Engineer: The target is an ABM domain-containing protein from Alphaproteobacteria, with this sequence: MIIITGKAVIEEKDREAFHPVALRQVTLSRTEPGCLTYGCYEDALERGTFLFYEEWKDQAAVDFHFQQTYCHEFMEAAGRLSSTKPVVTIRQVTGTETLG

The starting nanobody, numbered sequentially along its chain, is: DVQLVESGGGLVQAGGSLRLSCAASGFTFDDSNMYWGRQAPGKGREWVSGITWDGSNIAYASSVKGRFTISRDNAKNTLYLQMNNLKPEDTALYYCVKAVLNDDDLSYLGFIIGYWGQGTQVTVSS

The predicted pose of the binder on its target:
């Protein structure tokens, strides 16, 4: 299992433009067979700071996802709309323990 | 639309040299970090080399360092890879890659997310 996080900071003037961009990315990503989880979340204390949280089955699923035209379009749009350089991190999961 | 056209591949004996070229169009070339990647049959994508948009920073995979040289000509919108002392393990389809998000560290992540061309085949015979 692979975890991907993406962080972007969207100024108030750009929020209306950002919403459909984020919605399209989340909606289409969730249709991919290799996608286990995909969500977009705003920081509770830092308005305009958005986190994309993603879980993927394996590397093949991640590679397929990054080849999609809609993903390239999303990354370009998020790059234009973010006031800071977006940060994307990939983590390999070697184990999982769940409480609850 | 981003267009990346690789050329210069071919069949070469071990110890030989090749120079790959990538003609770029459909974007502002001198605003984008660029990479060379490769893929052998049945293998994953391999980061080979990267160069920043202005050429100020260059990185190589340890397997090619000292043998391969990346360069760019921003006036001609062209990316190059000079490959010297070629080995059979260098046999692969070589791809030109345009960054979607620039990364001064020229990381594997910036490379794998990018726009990939169709590739040019390099075959090194012993």
């Amino acid at each position: 299992m692979i975890i991907i996080t993406g962080k972007a900071v969207i100024e108030e003037k750009d929020r209306e433009a950002f919403h459909p961009v984020a919605l399209r990315q989340v909606t289409l990503s969730r249709t991919e067979p290799g996608c286990l989880t995909y969500g977009c979340y705003e920081d509770a204390l830092e308005r305009g700071t958005f986190l994309f949280y993603e879980e993927w089955k394996d590397q093949a699923a991640v590679d397929f996802h990054f080849q999609q035209t809609y993903c390239h379009e999303f990354m370009e749009a998020a790059g234009r709309l973010s006031s800071t350089k977006p940060v994307v991190t990939i983590r390999q999961v070697t184990g999982t323990e769940t409480l609850g | 639309d981003v267009q990346l056209v690789e050329s210069g591949g071919g069949l070469v004996q071990a110890g030989g040299s090749l120079r790959l070229s990538c003609a770029a169009s459909g974007f502002t070339f001198d605003d984008s970090n660029m990479y060379w990647g490769r893929q052998a049959p049945g293998k994953g994508r391999e980061w080979v080399s990267g160069i920043t948009w202005d050429g100020s920073n260059i990185a190589y995979a340890s397997s090619v360092k000292g043998r391969f040289t990346i360069s760019r000509d921003n006036a001609k919108n062209t990316l190059y890879l000079q490959m010297n002392n070629l080995k059979p393990e260098d046999t692969a389809l070589y791809y030109c890659v345009k960054a979607v998000l620039n990364d001064d560290d020229l990381s594997y992540l910036g490379f794998i997310i990018g726009y990939w061309g169709q590739g040019t085949q390099v075959t090194v015979s012993s």

Analyst: The structures and binding outcomes are all computed predictions, not measurements.

Engineer: In the first trial, is I113M, in the binder's CDR3 loop, likely to reinforce the interaction?

Analyst: Yes, it is predicted to, and it carries forward. The starting design has no reliable placement on the target. Now M113 rests against target F66 and M75, and its backbone hydrogen-bonds to target H72. Flexible, unbranched methionine may fit this hydrophobic patch more easily than isoleucine.

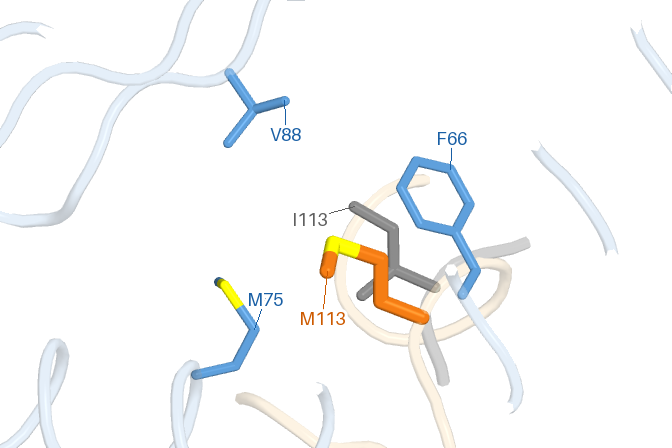
I113M near target F66, M75 and V88, with the old side chain gray, the new one orange and target residues blue. Each close-up shows one of several predicted models, with close polar atoms joined by dashes; some don't hold up in repeat predictions, and the text doesn't count them.

Engineer: Is Y115H, also in CDR3, favourable for binding?

Analyst: No, it is predicted to be far worse than the best design so far. Y115 lies against target H72 and E76 and hydrogen-bonds to E76. With histidine, the binder has no dependable position. The shorter side chain may be unable to serve both partners.

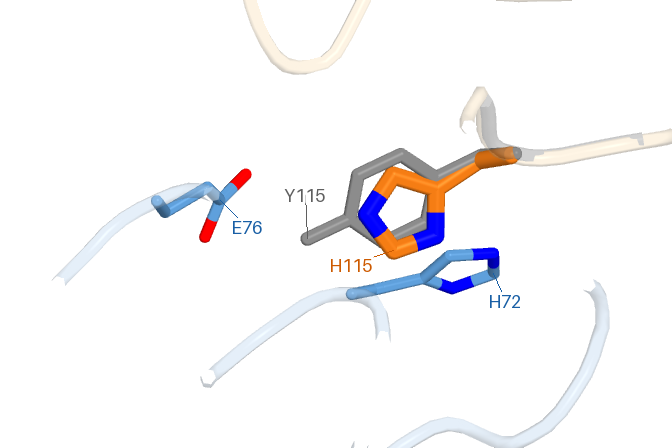
Y115H overlaid on the earlier pose, with target H72 and E76.

Engineer: Would ordering D103V+L109N, both in CDR3, give me a better binder?

Analyst: No, the prediction is a roughly equivalent binder, so neither is kept. Valine gives up D103's salt bridge to target K85. N109 trades leucine's contacts with target M75 and V88 for a hydrogen bond to Q59 and contact with I90.

The pose also shifts. Binder R45 hydrogen-bonds to target Q67, binder L101 and Y108 reach target V88 and Q59 respectively, and M113 leaves target M75. Gains may offset losses, but the mutations cannot be judged separately.

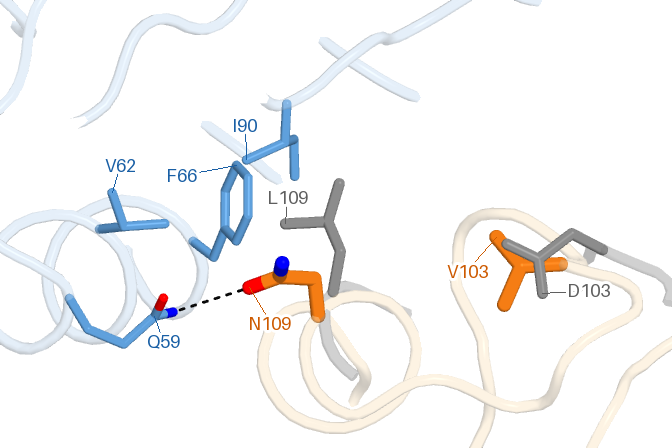
D103V+L109N, with the old binder overlaid on the new pose, near target Q59, V62, F66 and I90.

Engineer: Is Y115W likely to strengthen the interaction?

Analyst: No, it is predicted to weaken it, and the binder's placement becomes uncertain. Tryptophan is aromatic and can donate a hydrogen bond, but its shape probably cannot reproduce tyrosine's fit against target H72 and E76.

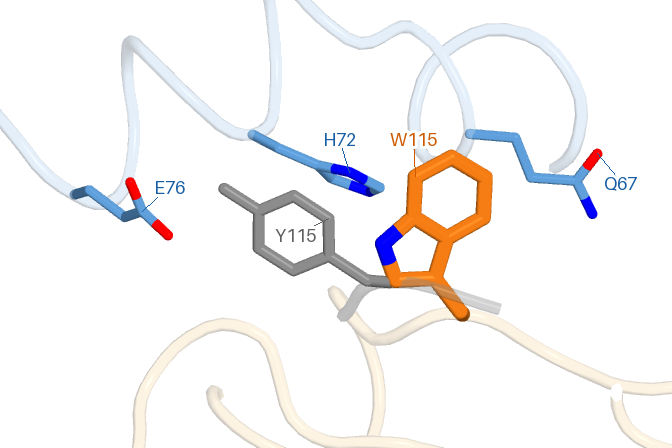
Y115W with target Q67, H72 and E76.

Engineer: Is Y115L a favourable change?

Analyst: No, the prediction is unfavourable, again without a reliable pose. Leucine offers neither a ring to lay against target H72 nor a donor for E76, so hydrophobic bulk alone seems insufficient.

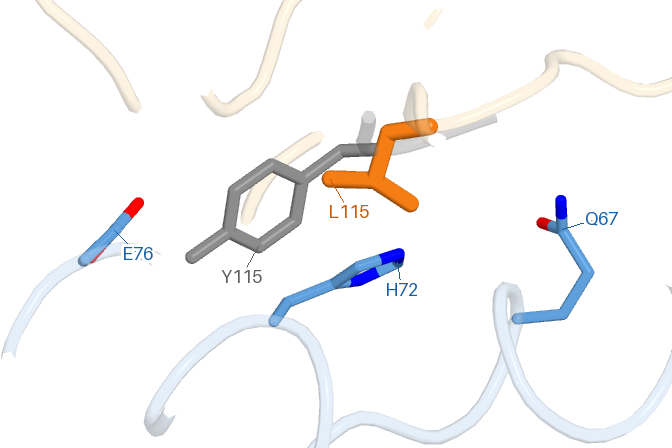
Y115L with target Q67, H72 and E76.

Engineer: Would Y108P, in CDR3, make a better binder?

Analyst: Yes, a better one is predicted, and Y108P joins I113M in the best design so far. Neither tyrosine nor proline touches the target consistently, and binder D103 stops resting against target K85, so contacts don't explain the gain. Proline restricts the backbone and might steady the loop.

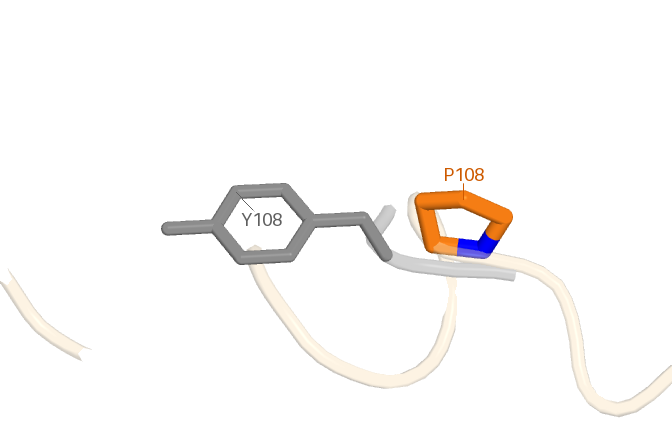
Y108P, with no target residue close enough to draw.

Engineer: Is the interaction likely to be reinforced by Y115Q?

Analyst: No, it is predicted to be greatly undermined. Y115 still leans on target H72 and hydrogen-bonds to E76, whereas the glutamine variant has no trustworthy placement. A flexible amide seems a poor substitute for a hydroxyl held on a rigid ring.

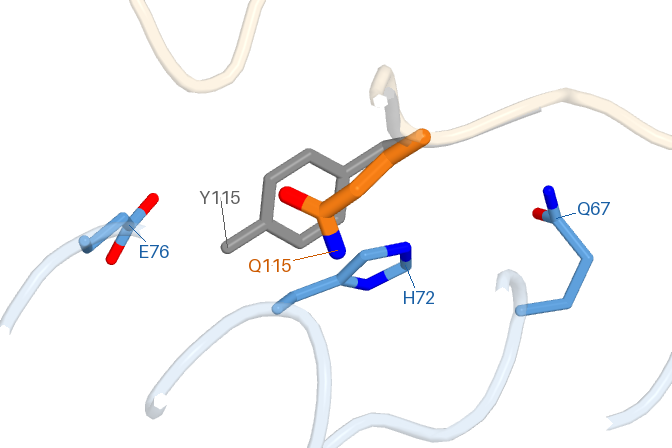
Y115Q overlaid on the earlier pose, with target Q67, H72 and E76.

Engineer: Is Y115F favourable?

Analyst: No, it is predicted to be strongly unfavourable, and the pose is again uncertain. Phenylalanine keeps the ring that meets target H72 and lacks only the hydroxyl that bonds to E76. Together with the other substitutions here, this suggests the site needs a precisely placed donor as well as a ring.

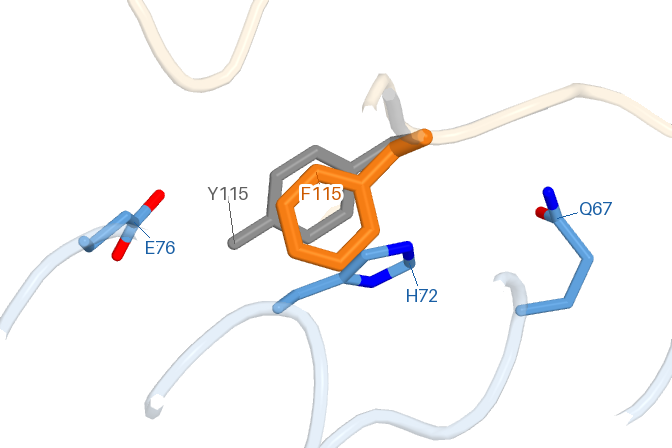
Y115F overlaid on the earlier pose, with target Q67, H72 and E76.

Engineer: Would I get a better binder with L109A?

Analyst: No, a worse one is predicted. L109 nestles against target M75 and V88, while alanine makes no lasting contact. Binder M113 picks up target V88, but that apparently does not make up for the lost hydrophobic packing.

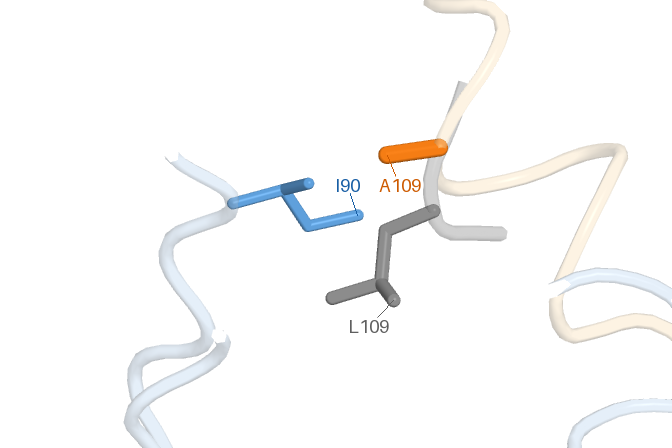
L109A, with the old binder overlaid on the new pose, near target I90.

Engineer: Is G114N, in CDR3, likely to reinforce the interaction?

Analyst: No, the prediction is a large setback. G114 hydrogen-bonds through its backbone to target H72, and with asparagine the binder cannot be placed with confidence. Glycine may allow a close approach or a backbone shape that a side chain hinders.

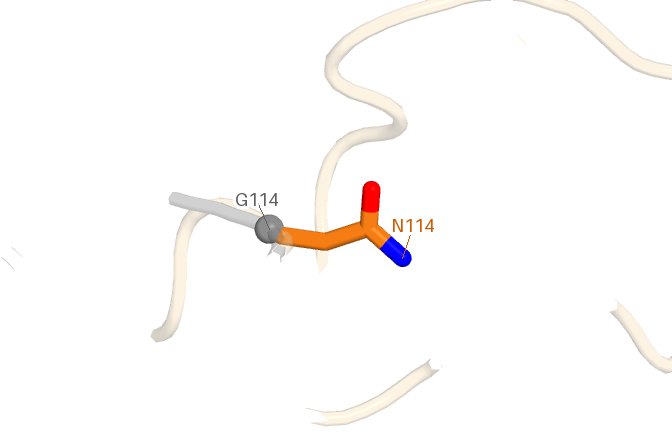
G114N, with no target residue close enough to draw.

Engineer: Is V100L, in CDR3, favourable for binding?

Analyst: No, it is predicted to be unfavourable. Valine touches target H72 and M75, and leucine keeps those and adds E76, so the contacts alone don't account for the decline. Compact, beta-branched valine may suit the space or the loop better.

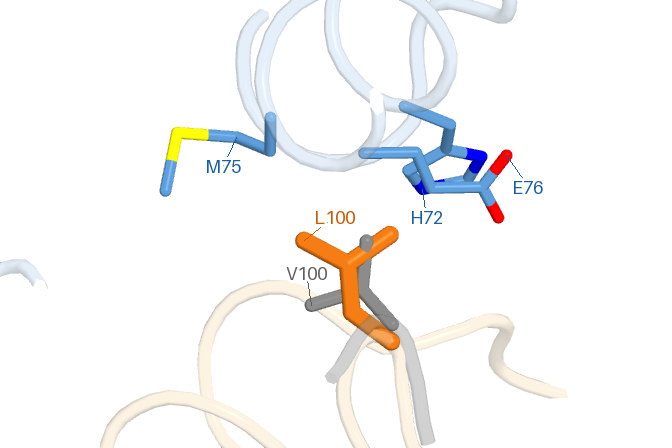
V100L with target H72, M75 and E76.

Engineer: Would ordering I112R, in CDR3, give me a better binder?

Analyst: Yes, according to the prediction, and it becomes part of the best design so far. Isoleucine sits against target F66, whereas arginine only grazes Q59, D63, F66, Q67 and I90. Binder L109 moves from target M75 to F66 and I90, and binder L101 gains target P86. That repacking may help, as may a positive charge near the target's acidic D63.

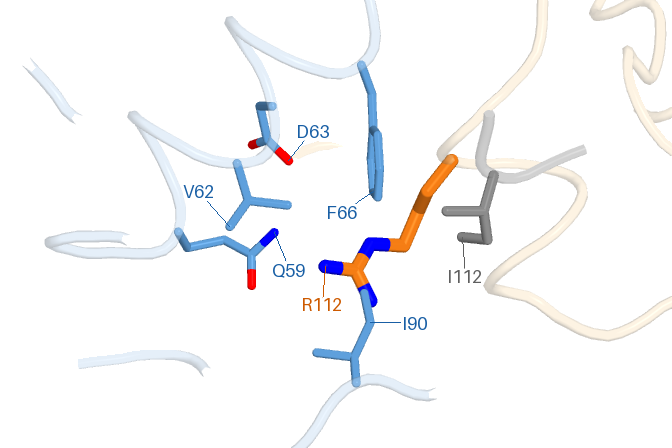
I112R with target Q59, V62, D63, F66 and I90.

Engineer: Is L101W, in CDR3, likely to strengthen the interaction?

Analyst: Yes, it is predicted to, and it is kept. Leucine contacts target M75 and P86. Tryptophan retains them, extends to V88 and hydrogen-bonds to the backbone of M75. Its broad ring and NH donor plausibly suit a hydrophobic surface with an accessible backbone carbonyl.

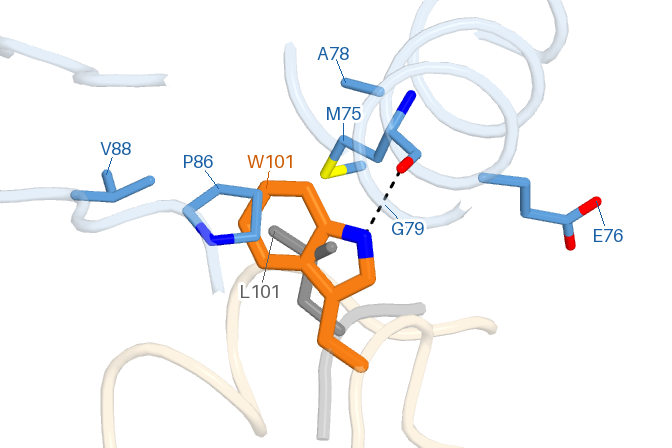
L101W with target M75, E76, A78, G79, P86 and V88.

Engineer: Is R112K a favourable change?

Analyst: No, it is predicted to be far worse. In the best design so far, R112 now forms a salt bridge with target D63 and a backbone hydrogen bond to Q67. Lysine makes neither and merely brushes target F66 and I90. Binder V100 also loses target E76, W101 loses V88, and L109 swaps F66 for M75. Charge alone seems insufficient, and arginine's reach and broad guanidinium group probably matter.

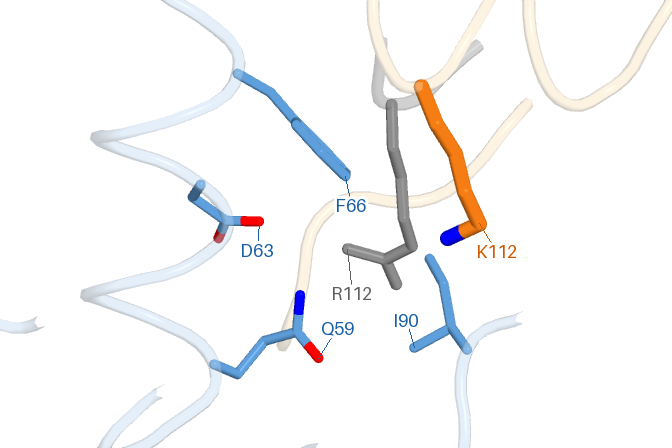
R112K with target Q59, D63, F66 and I90.

Engineer: Would L109F make a better binder?

Analyst: No, a much worse one is predicted. Leucine fits among target F66, V88 and I90. Phenylalanine keeps only V88, and binder W101 loses its own contact with that residue. The rigid ring may be too bulky, just as alanine seems too small.

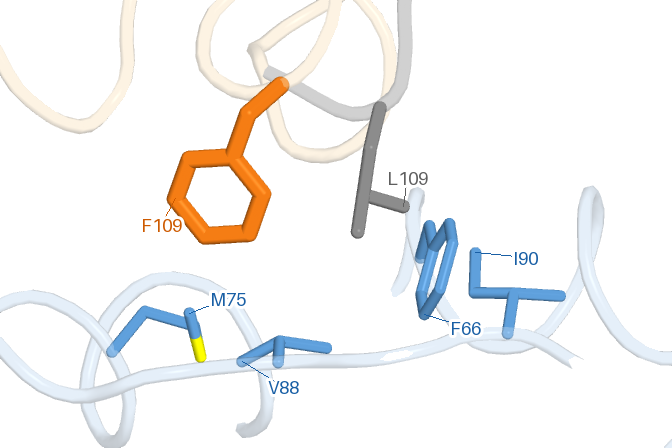
L109F with target F66, M75, V88 and I90.

Engineer: Is D103E likely to reinforce the interaction?

Analyst: No, it is predicted to undermine it. Aspartate hardly meets target K85, and the longer glutamate forms a salt bridge with it, so the contacts don't explain the result. An exposed salt bridge may bring little benefit, since water competes for both charges.

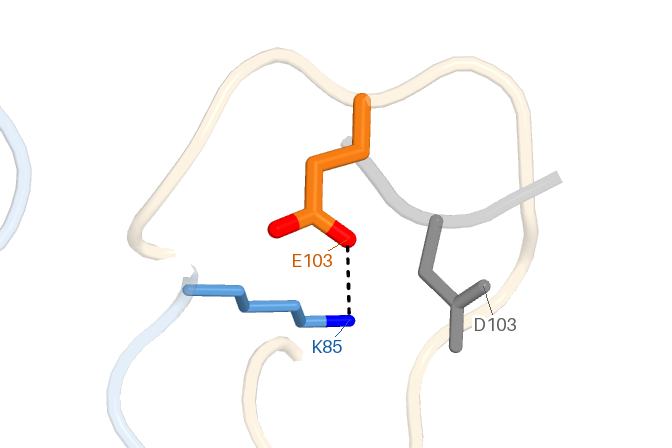
D103E, with the old binder overlaid on the new pose, near target K85.

Engineer: Is D105E+F111A, both in CDR3, favourable for binding?

Analyst: Yes, the pair is predicted to be favourable and is kept. Neither position has a persistent target contact before or after, though binder R112 gains contact with target Q59. The effect may be indirect, through loop shape, and neither mutation can take the credit alone.

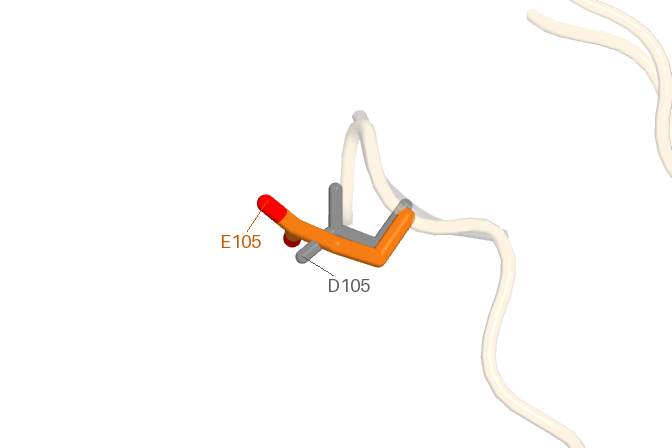
D105E, with no target residue close enough to draw.

Engineer: Which design is best overall?

Analyst: The one carrying L101W+D105E+Y108P+F111A+I112R+M113 has every retained change, with M113 coming from I113M. It has a confident modelled interface and is predicted to bind far better than the start. Its sequence is: DVQLVESGGGLVQAGGSLRLSCAASGFTFDDSNMYWGRQAPGKGREWVSGITWDGSNIAYASSVKGRFTISRDNAKNTLYLQMNNLKPEDTALYYCVKAVWNDDELSPLGARMGYWGQGTQVTVSS

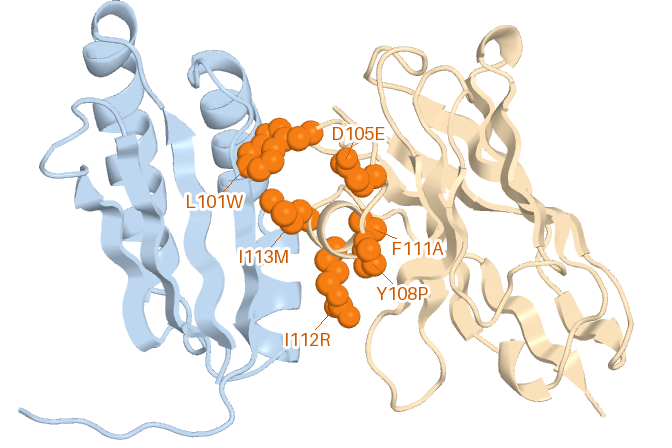
The final complex, with the target pale blue, the binder pale orange and side chains that differ from the start as orange spheres.

Engineer: What does this target want from a binder?

Analyst: The predictions favour a CDR3 that covers the hydrophobic surface formed by the target's helical F66 and M75 and its strand residues V88 and I90. That means flexible methionine at binder position 113, medium-sized leucine at 109 and compact valine at 100. At 101 they favour tryptophan, which spans target M75, G79, P86 and V88 and bonds to M75's backbone.

Around that core, they favour well-placed polar groups. Binder R112 pairs with target D63, and binder K98, which no trial varies, pairs with target E76. Y115 offers its ring to target H72 and its hydroxyl to E76. The backbone of binder residues 112 to 114 hydrogen-bonds to target Q67 and H72, with glycine preferred at 114, and framework W116 rests against Q67. Away from the contacts, proline at 108 and the pair D105E+F111A are favoured.

The predictions argue against replacing Y115, putting asparagine at 114 or lysine at 112, enlarging V100, or using alanine or phenylalanine at 109. They also discourage lengthening D103 to reach target K85, since an added contact does not necessarily improve predicted binding.